# Mutating a minibinder against shikimate kinase

The target was a bacterial shikimate kinase.

Target sequence: MKRDKISVVGFMGSGKTTIGLLLANFLNYFFYDLDEYIEKKEGKSIKDIFADYGEEHFRNLESFYLKELIEKHNKIVISTGGGIIKREINRKLLKEKTFVVFLDGSFEVFMNRLEGTEEKDKRPLMSLGKDELYNLWISRKPLYEEVATLKINVDSKTPYQIVREILDFYGKM

Starting binder sequence: QKKSKFEIIYYILYLLDRNLIDEAFAYVPSFDPEFYSRFRSFFSKHPSFGFHGDDDDDDDDDEDEFERLRRRRRR

Predicted starting complex, target first:
Amino acid sequence: MKRDKISVVGFMGSGKTTIGLLLANFLNYFFYDLDEYIEKKEGKSIKDIFADYGEEHFRNLESFYLKELIEKHNKIVISTGGGIIKREINRKLLKEKTFVVFLDGSFEVFMNRLEGTEEKDKRPLMSLGKDELYNLWISRKPLYEEVATLKINVDSKTPYQIVREILDFYGKM
Amino acid sequence: QKKSKFEIIYYILYLLDRNLIDEAFAYVPSFDPEFYSRFRSFFSKHPSFGFHGDDDDDDDDDEDEFERLRRRRRR
């Protein structure tokens, strides 16, 4: 039976929300950004959740709301936070219940996307944290690969090219 | 028989990729009126969709995780 729940995973800068919105529109599926969904349900920003309650609490909420979306709905696309794959229970749920699209790409492409914003002054520590970001990317990449139904390289592709590749695979199933 | 739903979608994506927006809109109605309605509504609300993916791609949980790691290093 074809899975009618699509999840989009990948590192920051990979285009999860952009691709998820396009997929949902072309499939006539509902779109959820999981981070935004958590914020709406909790009435707090993710930043404030981390500050007030810590990362572990946020990850509990993330797991809870991911499960809620998957169980309550059909014909949905969920764009997920970059850390969604940290917990085994999330990886299992994604892999078993959704068609997982992993938006893969080079670390340099992702960093260039983040540095190319007008937020250079807001992110003075990006150059100091590049090694930590690289280590995060390296540690997460195998976990994205573990859950992926389809891995798409996003380097040098437009969002429309990426969506076409996804739909070509998804439509043949 | 006619073109499959996905063949039609692929052609629309091809037109959009070439910035042939009017051609994409003109092609859609011959295929599915409900899809046409959704398609026009979506692009009417997002006329420059997909061209500013950097802001849309920011991941709040990654940024907050990174800031927590930074605080640990400073101490």
């Amino acid at each position: 039976m074809k899975r009618d729940k699509i999840s989009v995973v990948g590192f920051m800068g990979s285009g999860k929300t952009t691709i998820g919105l396009l997929l949902a529109n072309f499939l006539n599926y509902f779109f959820y950004d999981l981070d935004e969904y958590i914020e709406k349900k909790e009435g707090k920003s993710i930043k404030d959740i981390f500050a007030d309650y810590g990362e572990e609490h946020f990850r509990n909420l993330e797991s809870f709301y991911l499960k809620e979306l998957i169980e309550k709905h059909n014909k949905i696309v969920i764009s997920t936070g970059g850390g969604i794959i940290k917990r085994e229970i999330n990886r299992k749920l994604l892999k078993e219940k959704t068609f997982v699209v992993f938006l893969d790409g080079s670390f340099e492409v992702f960093m260039n996307r983040l540095e190319g914003t007008e937020e250079k002054d807001k992110r003075p520590l990006m150059s100091l944290g590049k090694d930590e970001l690289y280590n995060l990317w390296i540690s997460r990449k195998p976990l994205y690969e573990e859950v992926a139904t389809l891995k798409i390289n996003v380097d040098s592709k437009t969002p429309y090219q990426i969506v076409r590749e996804i739909l070509d695979f998804y439509g043949k199933m | 028989q006619k073109k499959s739903k996905f063949e039609i979608i692929y052609y629309i994506l091809y037109l959009l990729d070439r910035n042939l927006i009017d051609e994409a809109f003109a092609y859609v109605p011959s295929f599915d009126p409900e899809f046409y309605s959704r398609f026009r509504s979506f692009f009417s609300k997002h006329p420059s969709f997909g061209f500013h993916g950097d802001d849309d791609d920011d991941d709040d949980d990654d940024e907050d995780e990174f800031e927590r790691l930074r605080r640990r290093r400073r101490r």

Every structure and outcome here reflects a computed view of the interface, and none was measured in a laboratory.

## The acidic loop and its partner helices

The first mutant changed the binder's Phe43 to Leu and Asp64 to Ser. Phe43, in helix 3, had grazed target Tyr160, while Asp64, in the acidic loop, had met target Lys47 and Phe50. The resulting binder was predicted to be looser than the starting design, which remained the baseline (the best design so far). It could not be placed reliably on the target, so no contacts explained the loss.

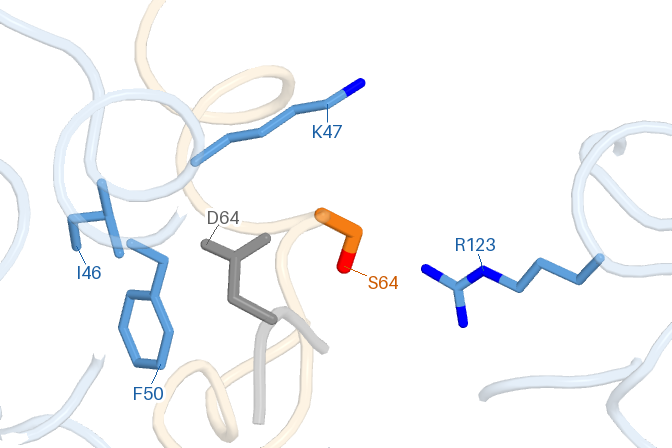
Asp64 to Ser is laid onto the earlier pose, with the old side chain gray, the new one orange, and target Ile46, Lys47, Phe50 and Arg123 blue. Only one of the repeated predictions is pictured each time, with dashes for its possible hydrogen bonds; the discussion ignores those that don't recur across predictions.

Next came Tyr10 to Gln, Phe39 to Gln and Glu65 to Asp. Tyr10, in helix 1, had touched target Leu167 and Asp168, Phe39 had rested on target Phe26, and Glu65 had formed salt bridges with target Arg59, Lys86 and Arg140. Bearing these mutations, the binder was predicted to bind less strongly. Its pose was uncertain, though polar glutamines may have been poor partners for hydrophobic residues.

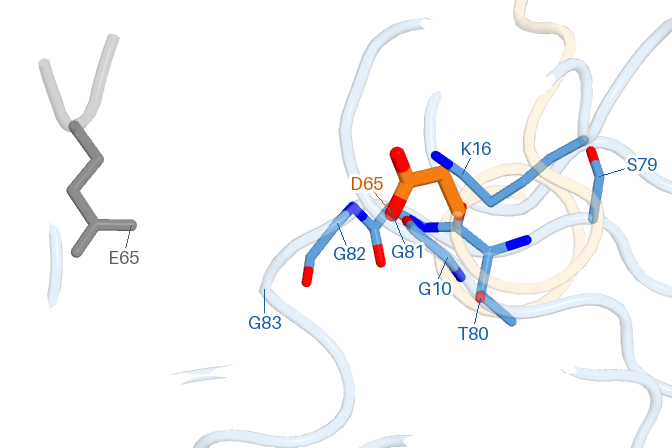
Glu65 to Asp is laid onto the earlier pose, with target Gly10, Lys16 and Ser79 through Gly83.

Another mutant paired Phe6 to Leu with Arg71 to Tyr. Phe6, in helix 1, had lain against target Leu27, Leu167 and Gly171, whereas loop residue Arg71 had no lasting partner. In predicted binding, this pair matched the baseline and was not kept. Leu6 only brushed target Gly171, but the pose shifted and binder Phe51 reached target Thr18, Ile19 and Arg113, perhaps compensating.

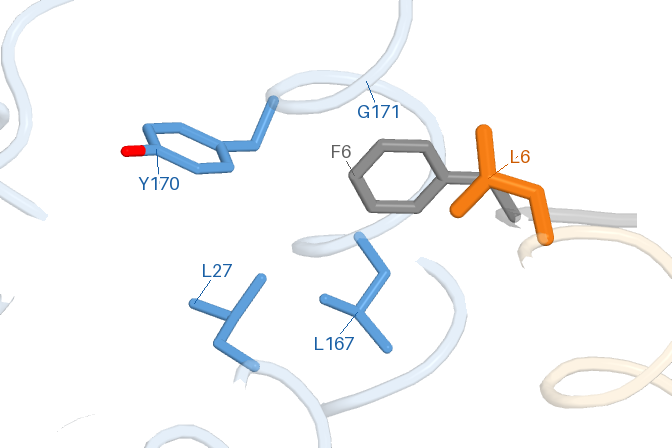
Phe6 to Leu is shown with target Leu27, Leu167, Tyr170 and Gly171.

Arg71 to Tyr was also combined with Asp59 to Val, which replaced a loop residue salt-bridged to target Lys16. Predicted binding after these mutations was on par with the baseline. No dependable pose emerged, but the tie hinted that the salt bridge contributed little.

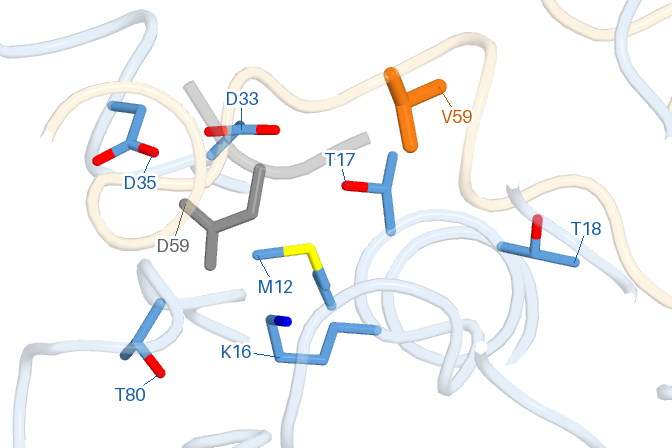
Asp59 to Val is laid onto the earlier pose, with target residues including Met12, Lys16 and Asp35.

The loop then received Asp61 to His, Asp62 to Ile and Arg68 to Gln. The aspartates had paired with target Arg59 and Arg140, respectively, and Arg68 had leaned on target Phe50. The modeled complex suggested no change in binding, and the baseline stayed. His61 hydrogen-bonded to target Arg59, and Ile62 settled against target Met12, Leu125 and Leu136. New hydrophobic contact may have offset the lost salt bridges.

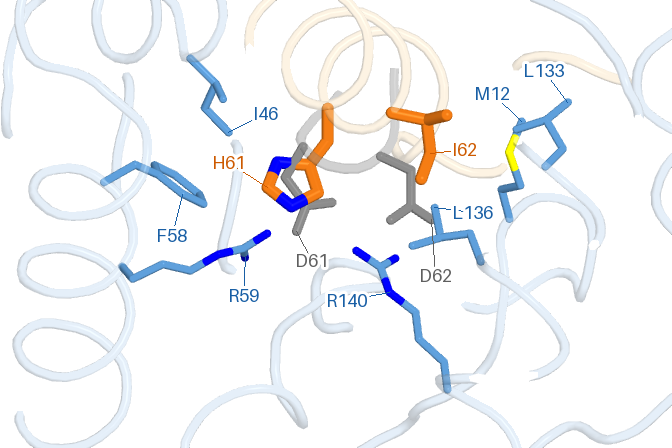
Asp61 to His and Asp62 to Ile appear with target residues including Met12, Phe58, Arg59, Leu136 and Arg140.

Arg38 to Asn and Arg73 to His followed. Arg38, in helix 3, had hydrogen-bonded to target Asn28 and the backbone of target Asn25, while loop residue Arg73 had paired with target Glu132. The resulting binder was computed to be about as tight as the baseline and was set aside. With its placement unresolved, the contacts offered no explanation.

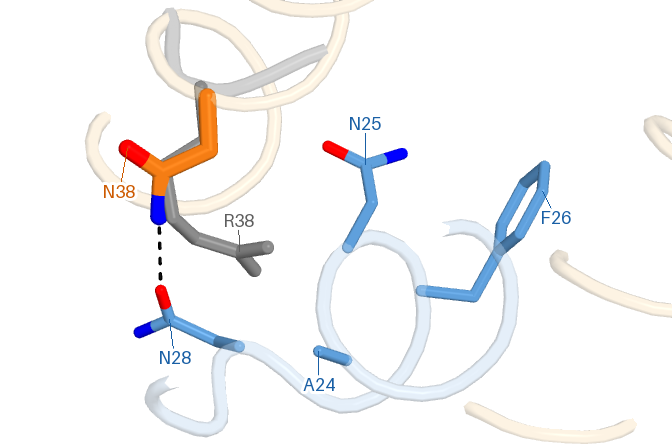
Arg38 to Asn is shown with target Ala24, Asn25, Phe26 and Asn28.

## The helical face from target Phe26 to Asp168

One mutant combined Tyr10 to Leu, Tyr14 to Asp and Arg73 to Met. Tyr10 had hydrogen-bonded to the target backbone at Leu167 and Asp168, Tyr14 had lacked a consistent contact, and Arg73 had bridged to target Glu132. With these mutations, the binder was predicted to bind more strongly, and it became the baseline.

Leu10 nestled against target Arg164, Leu167 and Asp168, Asp14 skimmed target Arg164, and Met73 had no regular partner. Binder Phe6 also gained target Tyr170. Leucine may have seated helix 1 better, although its effect was not isolated.

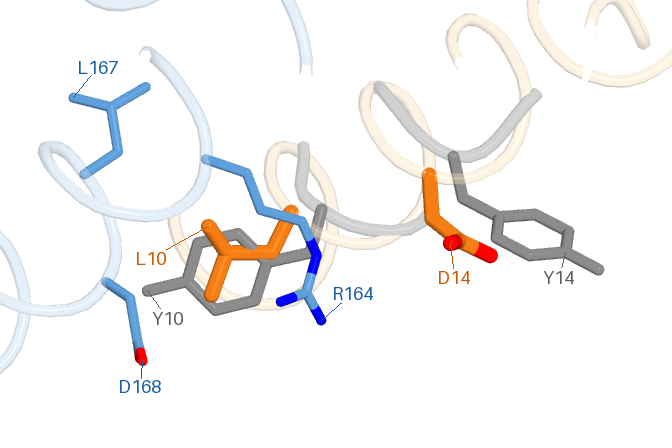
Tyr10 to Leu and Tyr14 to Asp appear with target Arg164, Leu167 and Asp168.

Phe39 to Leu and Gly50 to Leu were then tried together. Phe39 had contacted target Phe26 from helix 3, and loop residue Gly50 had made no persistent contact. Predicted binding was far better than that of the baseline, and both mutations were carried forward.

Leu39 still met target Phe26, and Leu50 lightly touched target Tyr160. The pose shifted, adding backbone hydrogen bonds from binder Arg38 to target Asn25 and from binder Phe49 to target Tyr160. A smaller hydrophobic residue at 39, a less flexible loop at 50, or both may have allowed a closer fit.

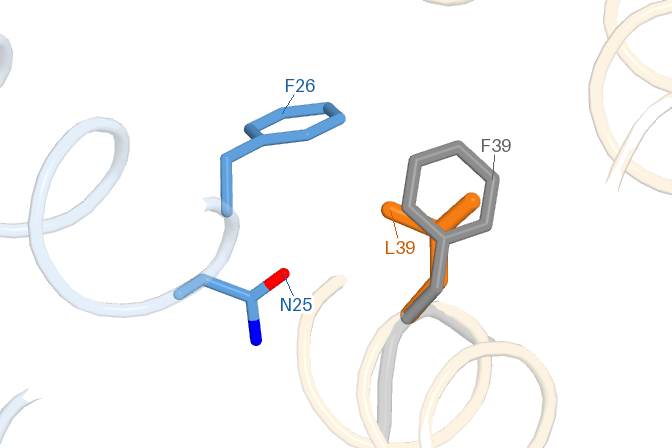
Phe39 to Leu is shown with target Asn25 and Phe26.

## Around target Asn25, Phe26 and Tyr160

The next mutant carried Ile12 to Thr, Phe42 to Leu and Phe43 to Leu. Ile12 had touched target Phe26, Phe42 had covered target Leu21, Leu22 and Asn25, and Phe43 had pressed on target Tyr160. In the prediction, this set fell far short of the baseline. Thr12 and Leu42 kept the same partners in a shifted pose, but Leu43 scarcely reached target Tyr160. Reduced hydrophobic coverage was a plausible cause.

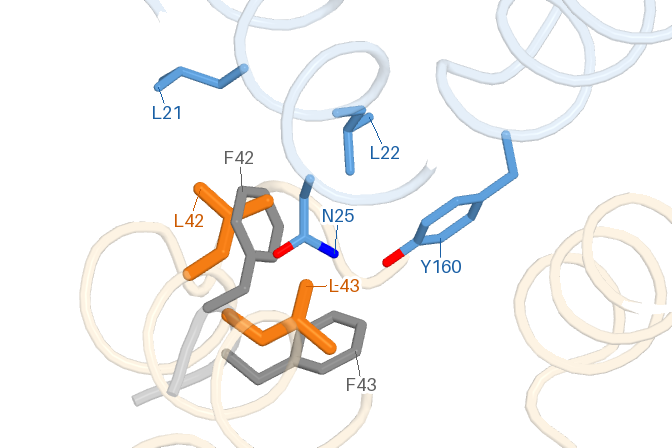
Phe42 to Leu and Phe43 to Leu appear with target Leu21, Leu22, Asn25 and Tyr160.

Helix 3 then received Phe35 to Glu and Arg38 to Lys. Phe35 had sat against target Phe26, and Arg38 had engaged target Asn25 and Asn28. The modeled complex suggested that this pair loosened binding greatly. The pose moved, and both new residues contacted only target Asn28. Removing an aromatic neighbor of target Phe26, losing the hydrogen bonds to target Asn25, or both could have been responsible.

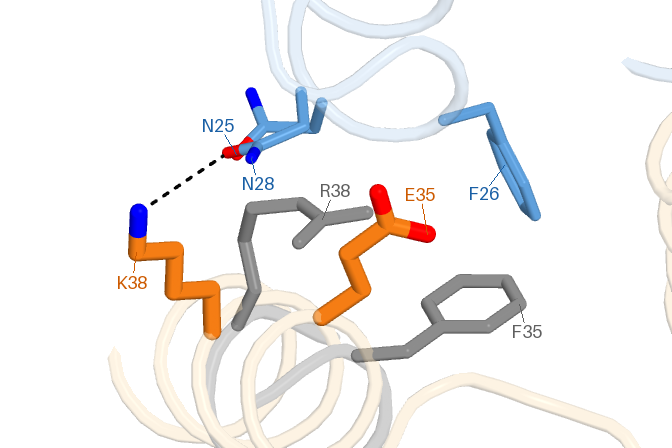
Phe35 to Glu and Arg38 to Lys are shown with target Asn25, Phe26 and Asn28.

Leu13 to Met, Leu16 to Ile and Arg38 to His came next. Leu13 had sat among target Phe26, Tyr160, Val163 and Arg164, Leu16 had touched target Tyr160, and Arg38 had bonded to target Asn25. The resulting binder was predicted to be far looser than the baseline.

Met13 added target Leu22, Ile16 added target Phe26, and His38 still bonded to target Asn25. However, the pose shifted and binder Asp17 lost its hydrogen bond to target Gln161. The reshaped side chains may have displaced helix 1, so that additional neighbors brought no better fit.

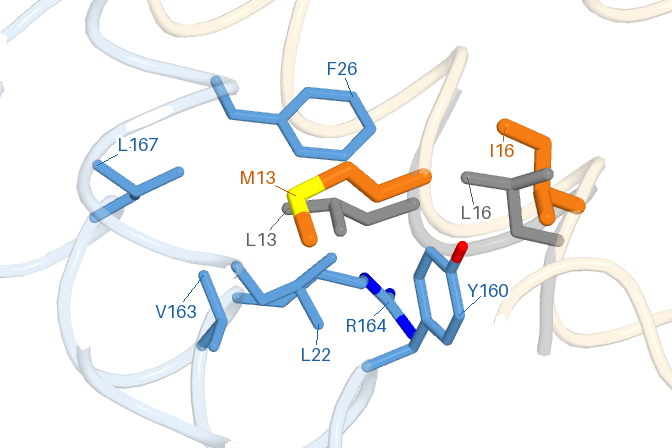
Leu13 to Met and Leu16 to Ile appear with target Leu22, Phe26, Tyr160, Val163, Arg164 and Leu167.

In helix 1, Ile12 to Val was paired with Asp14 to Tyr. Ile12 had rested on target Phe26, and Asp14 had only grazed target Arg164. Bearing these mutations, the binder was expected to bind with about the same strength, and the baseline stayed. Val12 retained target Phe26 and Tyr14 lay against target Arg164, while binder Asp17 lost contacts with target Tyr160 and Gln161. Gains and losses may have canceled.

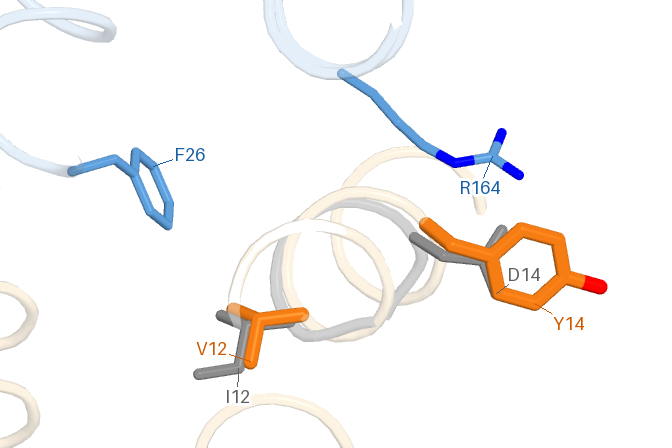
Ile12 to Val and Asp14 to Tyr are shown with target Phe26 and Arg164.

## Target Leu167 and the neighboring surface

Phe6 to Leu and Phe43 to Leu were now combined. Phe6 had spanned target Leu27, Leu167, Tyr170 and Gly171, and Phe43 had met target Tyr160. In predicted binding, the pair underperformed the baseline. Leu6 retained only target Gly171, and Leu43 made marginal contact with target Tyr160. Leucine probably lacked the reach of the rings, though the earlier tie involving Leu6 cautioned against blaming position 6 alone.

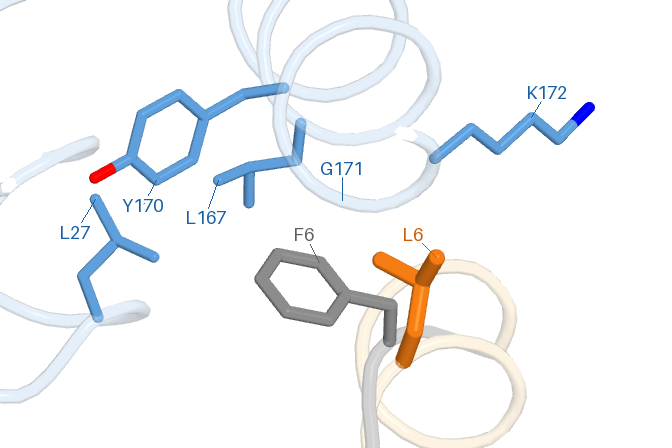
Phe6 to Leu appears with target Leu27, Leu167, Tyr170, Gly171 and Lys172.

Another mutant changed Leu10 to Arg and Phe49 to Val. Leu10 had contacted target Arg164, Leu167 and Asp168, while loop residue Phe49 had covered target Thr18 and Leu22 and bonded through its backbone to target Tyr160. Computed binding after these mutations was far worse than that of the baseline.

In a shifted pose, Arg10 gained a salt bridge to target Asp168, but it left target Leu167 and sat near the like charge of target Arg164. Val49 kept the backbone bond but lost target Thr18 and Leu22. The salt bridge apparently could not make up for repulsion and lost packing.

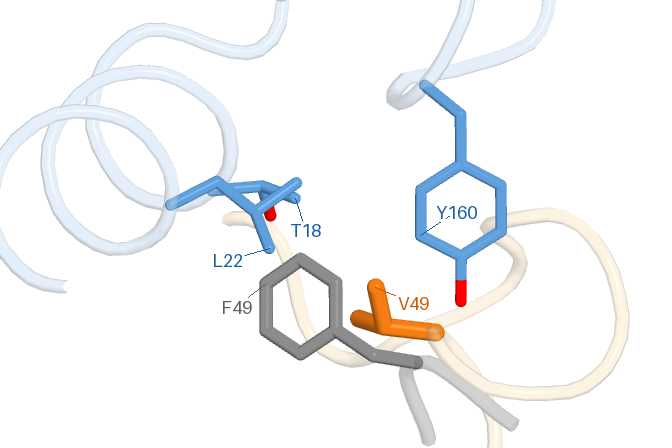
Phe49 to Val is shown with target Thr18, Leu22 and Tyr160.

Ile9 to Met was tested with Glu67 to Val. Ile9, in helix 1, had touched target Phe26, and loop residue Glu67 had no stable partner. The modeled complex suggested that the pair tightened binding, and this mutant became the baseline. Met9 reached both Phe26 and Leu167 on the target, while Val67 remained unengaged. The longer, flexible methionine may have linked the two hydrophobic patches, but the pose also differed and neither mutation was tested alone.

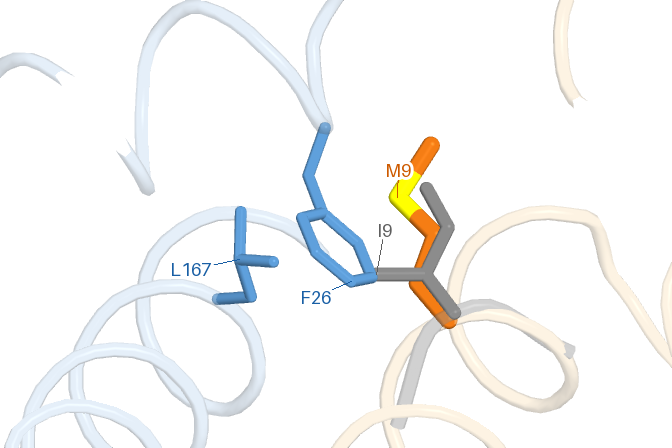
Ile9 to Met appears with target Phe26 and Leu167.

## The whole interface

That mutant was the best design overall, with a confidently modeled interface and predicted binding far better than at the start. It carried Ile9 to Met, Tyr10 to Leu, Tyr14 to Asp, Phe39 to Leu, Gly50 to Leu, Glu67 to Val and Arg73 to Met.

Final binder sequence: QKKSKFEIMLYILDLLDRNLIDEAFAYVPSFDPEFYSRLRSFFSKHPSFLFHGDDDDDDDDDEDEFVRLRRRMRR

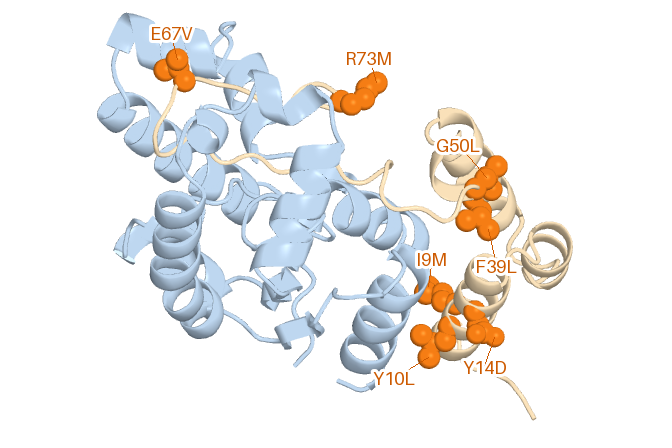
The final complex shows the target in pale blue and the binder in pale orange, with side chains that differ from the start as orange spheres.

The predictions favored a hydrophobic face, built from binder helices 1 and 3, over target Phe26, Tyr160 and Leu167. On the binder, that meant methionine at 9, leucine at 10, 13, 16 and 39, and isoleucine or valine at 12. Phenylalanines at 6, 35, 42, 43 and loop position 49 broadened the coverage. Hydrogen bonds supplemented this packing, from binder Asp17 to target Thr158 and Gln161, from binder Arg38 to target Asn25, and from the backbone of binder Phe49 to target Tyr160.

Because mutations came in groups, these preferences remained inferences. The predictions disfavored sets that put polar or charged residues at binder positions 10, 12, 35 or 39, shrank Phe43 or Phe49, or reshaped Leu13, Leu16 and Arg38 together. Several salt bridges in the binder's acidic loop could be given up with little predicted effect, so the models favored attending first to the hydrophobic fit of the helices.